# Antibody recognition of a bacterial DUF2007 protein

The target was a bacterial DUF2007 domain-containing protein.

Target sequence: MNWRILAEDEQKVSEELVAVAVAYDDITAKLVQTYLIDHRVLTFTPEAPQVPLYPSIPQPIFIWVPLRKREEAVALLQELALNWAQEEAEEHA

Starting antibody Fv, numbered sequentially along each chain: VH: EVQLQQSGPVLVKPGASVKISCKASGYLLNFFIMHWVRQSNGKSLEWIGRIYLHKGETSYKHNFKDKASLTVDKSSSTAYMELHSLTSEDSAVYYCARITLAYWGQGTTLTVSS VL: QAVVTQESALTTSPGETVTLTCRSSTGAVTDDFFDNWVQEKPDHLFTGLIAGTDDRFPGVPARFSGSLIGDKAALTITGAQTEDEAIYFCALWIDELDVFGGGTKLTVL

The two are predicted to dock like this:
Amino acid sequence: MNWRILAEDEQKVSEELVAVAVAYDDITAKLVQTYLIDHRVLTFTPEAPQVPLYPSIPQPIFIWVPLRKREEAVALLQELALNWAQEEAEEHA
Amino acid sequence: EVQLQQSGPVLVKPGASVKISCKASGYLLNFFIMHWVRQSNGKSLEWIGRIYLHKGETSYKHNFKDKASLTVDKSSSTAYMELHSLTSEDSAVYYCARITLAYWGQGTTLTVSS
Amino acid sequence: QAVVTQESALTTSPGETVTLTCRSSTGAVTDDFFDNWVQEKPDHLFTGLIAGTDDRFPGVPARFSGSLIGDKAALTITGAQTEDEAIYFCALWIDELDVFGGGTKLTVL
């Protein structure tokens, strides 16, 4: 998995939003964001994309949700992580 | 990239049951919800229900709870909708949709005629 | 029972900006309604445009944008093109169900 749930001390709050996860590539970030939206939790990302100075270096993409949805989002992401690990194990079976 | 291939058109008599398939392709698509929607001739869209493909959990609009049964075969990435006790009012084009409502199947025309 | 209401028809011209609206009988549309916009072209060709107010799906032209305007969800086409002639549906998340509007027939003359 090229993403993880942020620990409680990493879950920064800003303006009624909270960061709950981080991904290290755009495809993975989109999958995680889309999973939350599909389960009716809106997601937010940093402001407009910028061309990276070093495009070969992975950049963290923080996934923000409404603060009132923090607990629900973390539970959904925990389920996603378990399902992701199960799908990878079945590919090797 | 994401493709949904539905089973072909069906003509049946009132009282019958039918099973419509929707085969999904693409990486990790089992994590997402499959929605089912119908469109009657010249009418608006009706949301029927959804199934969470990984766990098989379902939710239905109230008027479809006894009409539709949603299932999934995870090994083939194929979702199914079974429609029961059909009447002419159930004649419509039935669609599967994924990734919220971004990607739609081609539709399955159901005709219920005596 | 929630009712989602859209304009039945709108007419625009190539290059013009047009805004379609989506209203809920239950009250003002907010981000929690997860407004989705879907385009139907001839021969039952359905394509999603927008999820969750303003998140455009991959491959959707930039002239399509979503927003909340007053109490309604809105789809704006900035610089309409002749191929944008279609029926546009909104869907709102209400009481744990997806509820479709009646669709807006957009004519581009």

All structures described here were computed, and the binding outcomes are predictions drawn from them, not measurements.

## 1. H:F31V

As for H:F31V, in CDR-H1, the antibody was predicted to bind better. H:Phe31 had rested against Leu80, Asn83, Trp84 and Glu87 (H: and L: mark the heavy and light chains, and unprefixed residues are the target's). The smaller valine kept Leu80 and Asn83, reached Tyr35 and formed a backbone hydrogen bond to His39, which suggests that the loop settled more closely. H:Leu28 also gained contact with Glu87, and H:Tyr52 a hydrogen bond to Glu79. This design became the current lead.

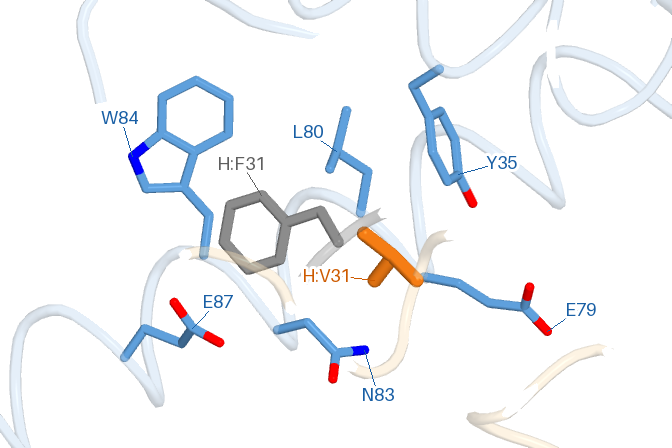
H:F31V, with the old side chain in gray, the new one in orange, and target residues including Tyr35, Leu80, Asn83 and Trp84 in blue. The close-ups each come from a single predicted structure, whose polar contacts are dashed; a bond that most other predictions lack is treated as absent in the text.

## 2. H:T100I + L:D55K

For the H:T100I + L:D55K variant, the predicted strength of binding stayed about the same. In CDR-H3, isoleucine retained threonine's contacts with Ile37 and Asp38 and added Thr34, but lost the backbone hydrogen bond to Asp38. In CDR-L2, lysine lay against Gln33 and Ile37, where aspartate had only grazed Ile37. Elsewhere, H:Arg50 approached the like-charged Arg40, H:Lys55 lost its salt bridge to Glu79, and H:Leu28 left Glu87. Gains and losses may have cancelled, and neither change was kept.

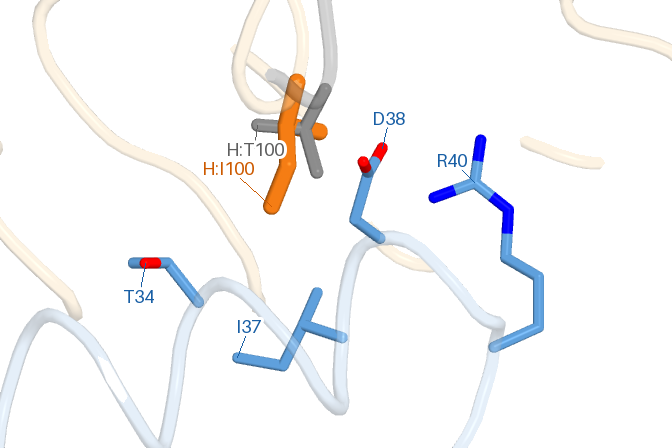
H:T100I beside target residues Thr34, Ile37, Asp38 and Arg40.

## 3. H:T100I

Against the target, H:T100I alone made for a far worse predicted binder. H:Thr100 had touched Ile37 and Asp38 and bonded to the latter through its backbone. The variant could not be placed reliably on the target, so no new contacts explain the decline. Comparison with design 2 suggests that this isoleucine's effect depended on the light chain. The current lead stood.

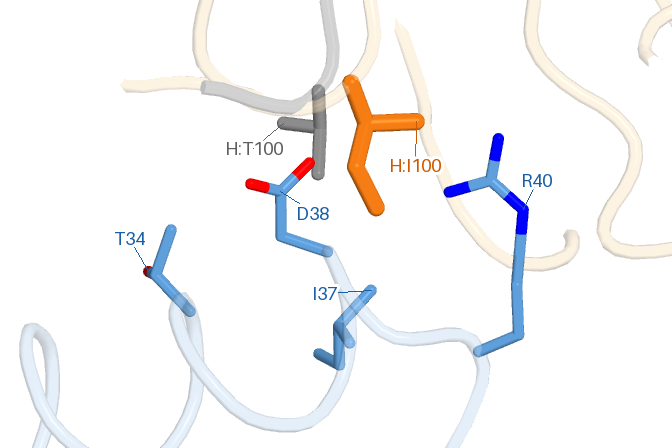
H:T100I with Thr34, Ile37, Asp38 and Arg40 of the target.

## 4. H:L28F

In the H:L28F variant, the modelled association with the target was weaker than in the current lead. This CDR-H1 leucine had contacted Leu31, Trp84 and Glu87, with a backbone hydrogen bond to Glu87. Phenylalanine kept Leu31 and Trp84 and reached Leu80, but gave up Glu87 entirely. The rigid ring perhaps shifted the loop, at a cost that a new salt bridge between L:Asp55 and Lys30 did not repay. Leucine stayed.

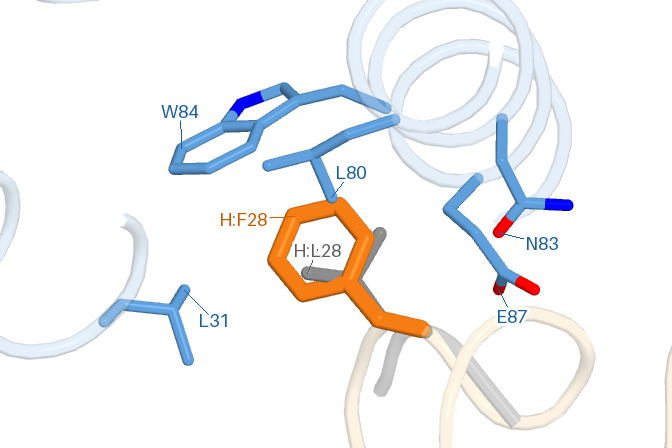
H:L28F among target residues Leu31, Leu80, Asn83, Trp84 and Glu87.

## 5. H:Y52I + H:E57D

Given H:Y52I + H:E57D, both in CDR-H2, binding was expected to improve. H:Tyr52 had leaned on His39 and hydrogen-bonded to Glu79. Isoleucine merely brushed His39, while H:His54 took over the bond to Glu79, possibly because the ring's removal gave it room. Neither acidic residue at heavy position 57 held a steady target contact. The changes were not tested apart, so neither can take the credit alone. Both entered the current lead.

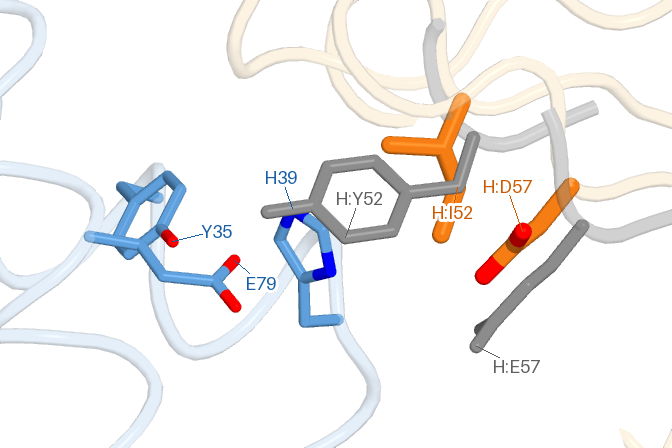
H:Y52I + H:E57D with target residues Tyr35, His39 and Glu79.

## 6. H:V31Y

With H:V31Y, the antibody ended up binding far worse in the prediction. Tyrosine retained valine's partners Tyr35, Leu80 and Asn83, added Trp84 and Glu87, and hydrogen-bonded to the backbone of Asn83 and Trp84. However, its own backbone bond to His39 disappeared, and H:Phe32 parted from the target's Leu31. The bulky ring seems to have won its contacts at the expense of the loop's fit. Valine was retained.

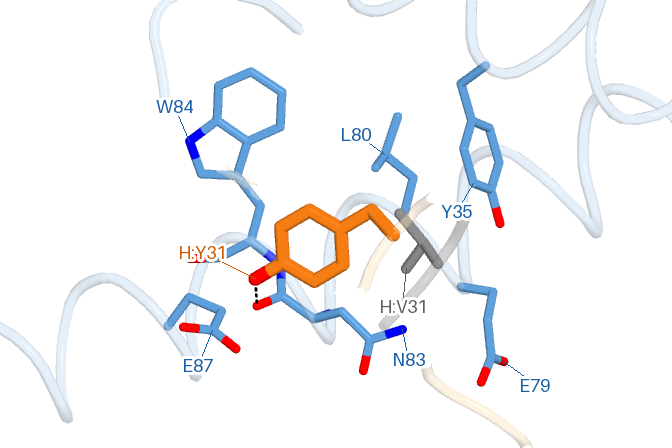
H:V31Y among target residues Tyr35, Leu80, Asn83, Trp84 and Glu87.

## 7. H:T100D

For the H:T100D variant, the computed strength of binding shrank sharply. Threonine had sat against Ile37 and Asp38, whereas the aspartate variant yielded no trustworthy arrangement from which to read contacts. A carboxylate beside the acidic Asp38 and the nonpolar Ile37 would plausibly be unwelcome, but that is an inference from chemistry alone. The change was discarded.

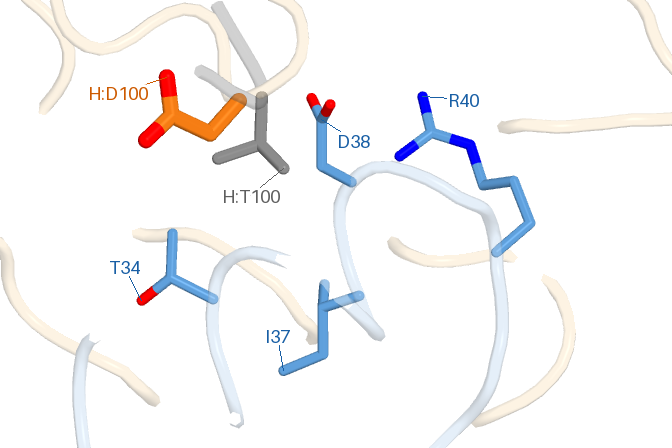
H:T100D laid onto the earlier design's pose, near target residues Thr34, Ile37, Asp38 and Arg40.

## 8. H:V31L + H:F32L

Against the target, H:V31L + H:F32L made for a worse binder in the model. H:Leu31 exchanged Tyr35 and the backbone bond to His39 for Trp84 and Glu87. Next to it, H:Phe32 had spanned the target's Leu31, Thr34, Tyr35 and Asp38, of which leucine reached only Thr34 and Tyr35. H:Leu28 gained Glu88 and Glu91, and the H:His54 hydrogen bond moved from Glu79 to Asn83. CDR-H1 appeared to have slid toward the helix bearing Trp84. Neither change was adopted.

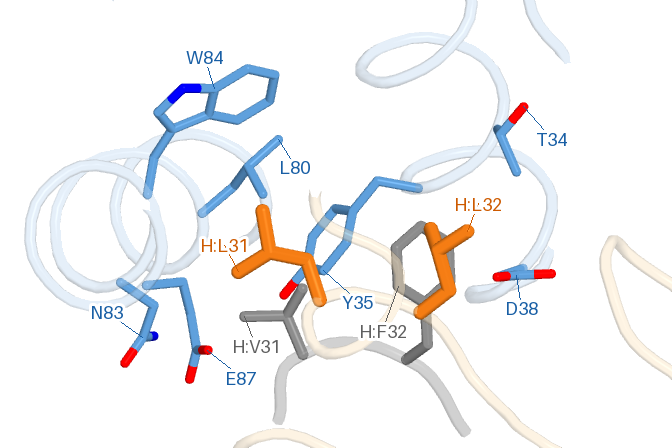
H:V31L + H:F32L with target residues including Thr34, Tyr35, Asp38, Leu80 and Trp84.

## 9. H:F32L

In the H:F32L variant, the predicted hold on the target was far weaker than in the current lead. Of phenylalanine's partners, leucine retained only Tyr35, and H:Val31 lost its backbone bond to His39, although H:Ile99 gained Thr34. The broad aromatic ring probably covered this helix face in a way that leucine could not. The milder decline in design 8 suggests that H:V31L had partly cushioned the loss. Phenylalanine stayed.

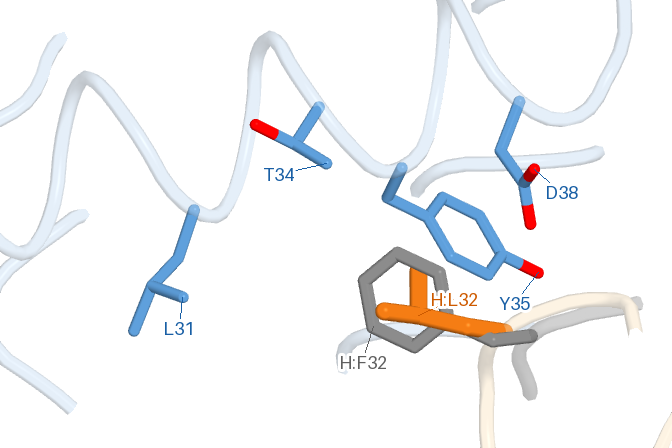
H:F32L facing target residues Leu31, Thr34, Tyr35 and Asp38.

## 10. L:D55Q

Given L:D55Q, the model anticipated diminished binding. In the current lead, L:Asp55 formed a salt bridge with Lys30. Glutamine replaced it with a hydrogen bond and added contact with Ile37, while H:Ile99 gained Thr34 and H:Tyr27 lost the target's Leu31. A neutral amide was probably a poorer partner for the lysine than a carboxylate. Aspartate was kept.

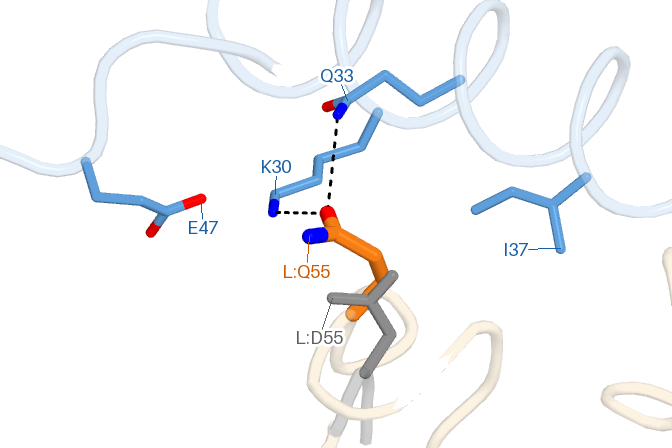
L:D55Q near target residues Lys30, Gln33, Ile37 and Glu47.

## 11. H:I52V

As for H:I52V, the antibody was predicted to bind about as well as before. Isoleucine and valine both only skimmed His39, so the missing methyl group apparently contributed little. H:Tyr27 again lost the target's Leu31, this time without evident cost. The current lead kept isoleucine.

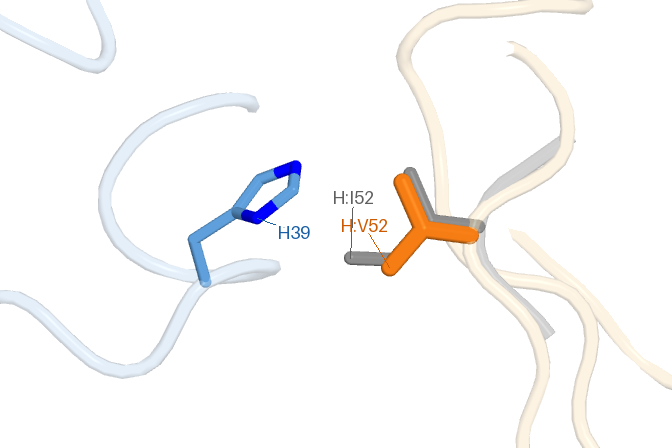
H:I52V beside the target's His39.

## 12. H:I33V

For the H:I33V variant, binding persisted at roughly the same computed strength. Both CDR-H1 residues lay against Asp38 and His39 and made a backbone hydrogen bond to Asp38, so either β-branched side chain seemed sufficient. Elsewhere, H:Lys55 met Glu79 and H:Tyr27 left the target's Leu31. The change was not carried forward.

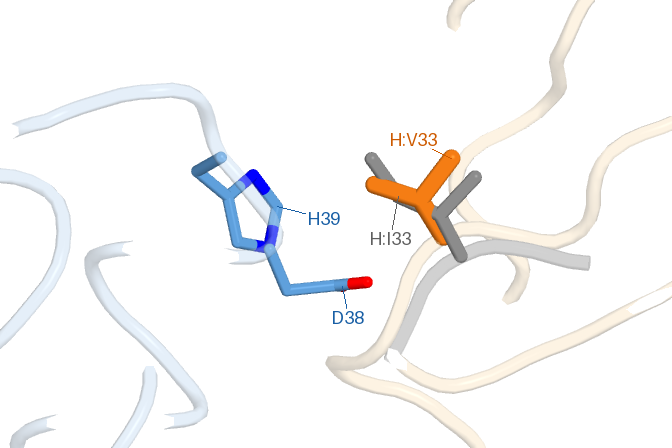
H:I33V with target residues Asp38 and His39.

## 13. L:F34Y + L:W93Q

Against the target, L:F34Y + L:W93Q made for a poorer predicted binder. In CDR-L1, L:Phe34 had covered Ile37, Arg40, Val41 and Leu42. Tyrosine hydrogen-bonded to Lys69 and the backbone of Arg40, but lost Ile37 and Val41. In CDR-L3, glutamine kept tryptophan's contact with Arg40 and added a hydrogen bond. L:Asp55 gained Ile37, while H:Tyr27 and H:Val31 lost the target's Leu31 and Leu80, respectively. The polar bonds may not have repaid the lost nonpolar contact, though neither change can be blamed alone. Both were dropped.

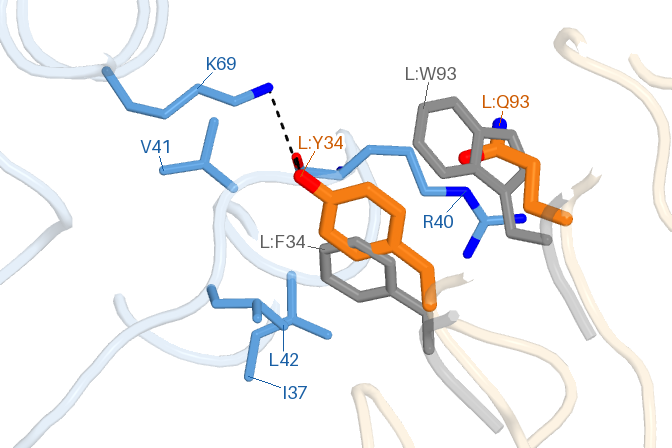
L:F34Y + L:W93Q with target residues Ile37, Arg40, Val41, Leu42 and Lys69.

## 14. H:T100I + L:F57A

In the H:T100I + L:F57A variant, the modelled association was stronger than in the current lead. Isoleucine surrendered the backbone bond to Asp38, stayed against Ile37 and Asp38, and extended to Arg40. Light position 57, in CDR-L2, had no lasting target contact before or after.

These contacts do not explain the contrast with design 3. The smaller alanine may have made room for CDR-H3, but the CDR-H2 changes from design 5 were now present too. The pair was carried forward together as the current lead.

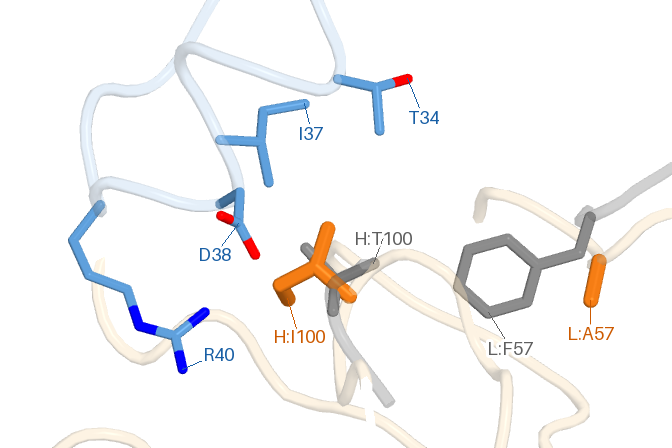
H:T100I + L:F57A with target residues Thr34, Ile37, Asp38 and Arg40.

## 15. L:W93F

Given L:W93F, the expected binding was essentially unaltered. Phenylalanine lay against Arg40 as tryptophan had, suggesting that either aromatic face could accommodate the arginine. In the heavy chain, H:Leu28 lost the target's Leu31, Trp84 and Glu87, while H:Leu29 took up Trp84. Tryptophan remained in the current lead.

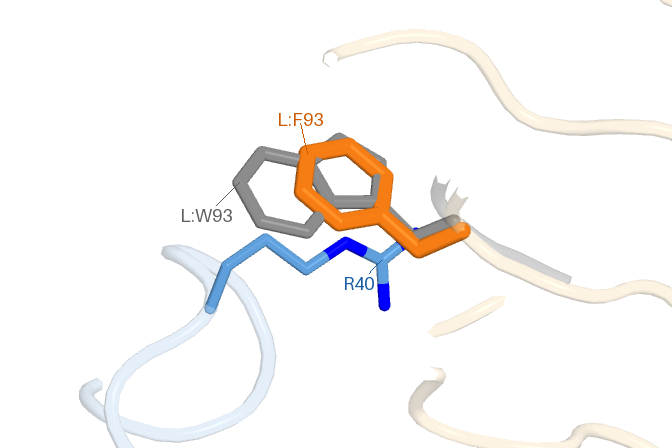
L:W93F beside the target's Arg40.

## 16. H:V31L + H:L53P

With H:V31L + H:L53P, predicted binding ended up about where it had been. H:Leu31 again traded Tyr35 and the His39 bond for Trp84 and Glu87. Neither leucine nor proline at position 53 of CDR-H2 steadily touched the target. H:Lys74 gained a salt bridge to Glu87, H:Tyr27 a hydrogen bond to Glu88, and H:Ile52 firmer contact with His39. These may have offset the losses, which included some H:Leu28 contacts and the bond from H:His54 to Glu79. The current lead was unchanged.

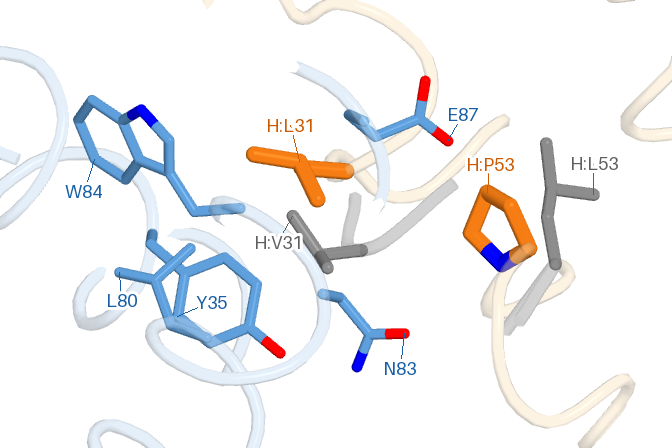
H:V31L + H:L53P with target residues Tyr35, Leu80, Asn83, Trp84 and Glu87.

## 17. H:V31L + L:D55K

For the H:V31L + L:D55K variant, the predicted strength of binding fell. H:Leu31 made the same trade as before, and L:Lys55 replaced the salt bridge to Lys30 with contact to Ile37 and a hydrogen bond to the Thr43 backbone. H:Tyr27 reached Glu88, H:Leu28 exchanged the target's Leu31 for Glu88 and Glu91, and H:Phe32 lost Asp38. Either the altered CDR-H1 contacts or the missing charge pair could have been responsible. Neither change was kept.

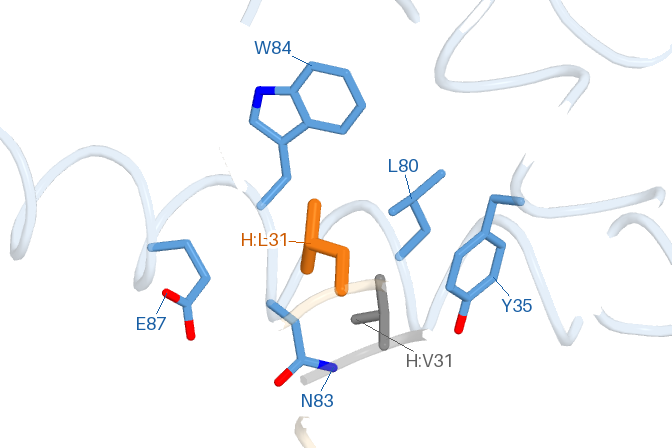
H:V31L among target residues Tyr35, Leu80, Asn83, Trp84 and Glu87.

## 18. L:D55K

Against the target, L:D55K alone made for a worse binder in the prediction. Lysine lay along Gln33 and Ile37, and H:Ile100 gained Thr34, but the salt bridge to Lys30 was gone. As with glutamine, losing the negative charge is the likely cause. In design 2, where lysine was tolerated alongside H:T100I, the aspartate it replaced had not been making that bridge. The change was rejected.

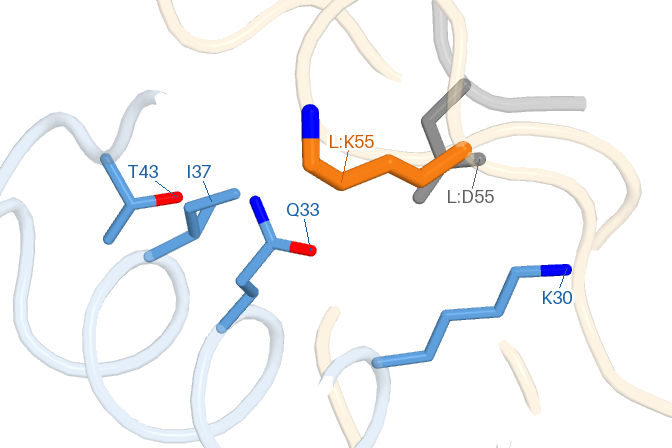
L:D55K near target residues Lys30, Gln33, Ile37 and Thr43.

## The resulting antibody and what the target favors

Design 14 was the best overall, carrying H:F31V + H:Y52I + H:E57D + H:T100I + L:F57A. It was predicted to bind far better than the starting antibody, with moderate confidence in the modelled interface.

Final sequence: VH: EVQLQQSGPVLVKPGASVKISCKASGYLLNVFIMHWVRQSNGKSLEWIGRIILHKGDTSYKHNFKDKASLTVDKSSSTAYMELHSLTSEDSAVYYCARIILAYWGQGTTLTVSS VL: QAVVTQESALTTSPGETVTLTCRSSTGAVTDDFFDNWVQEKPDHLFTGLIAGTDDRAPGVPARFSGSLIGDKAALTITGAQTEDEAIYFCALWIDELDVFGGGTKLTVL

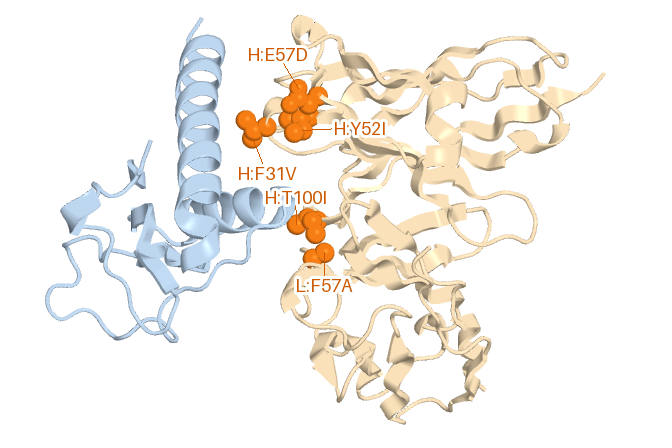
The whole final complex, with the target in pale blue, the antibody in pale orange, and side chains that differ from the start as orange spheres.

On the target's helices, CDR-H1 carried much of the interface. The predictions favored aromatic H:Phe32 across Leu31, Thr34, Tyr35 and Asp38, compact H:Val31 with its backbone bond to His39, and leucine over phenylalanine at heavy position 28. Isoleucine and valine served about equally at heavy positions 33 and 52. Beside Ile37 and Asp38, heavy position 100 accepted threonine, or isoleucine in certain combinations only.

For the light chain, the predictions favored acidic L:Asp55 opposite Lys30. Along the target loop from Arg40 to Leu42, they preferred L:Phe34 together with either tryptophan or phenylalanine at light position 93. Salt bridges from L:Asp32 to Arg68 and from L:Asp98 to Arg40 accompanied these contacts, though neither aspartate was varied.

The predictions argued against an aromatic ring at heavy position 31, leucine at heavy 32, aspartate at heavy 100, removal of the charge paired with Lys30, and the more polar tyrosine and glutamine pair at light positions 34 and 93. Overall, they favored preserving the fit of the existing loops over adding bulk or hydrogen bonds that disturbed it.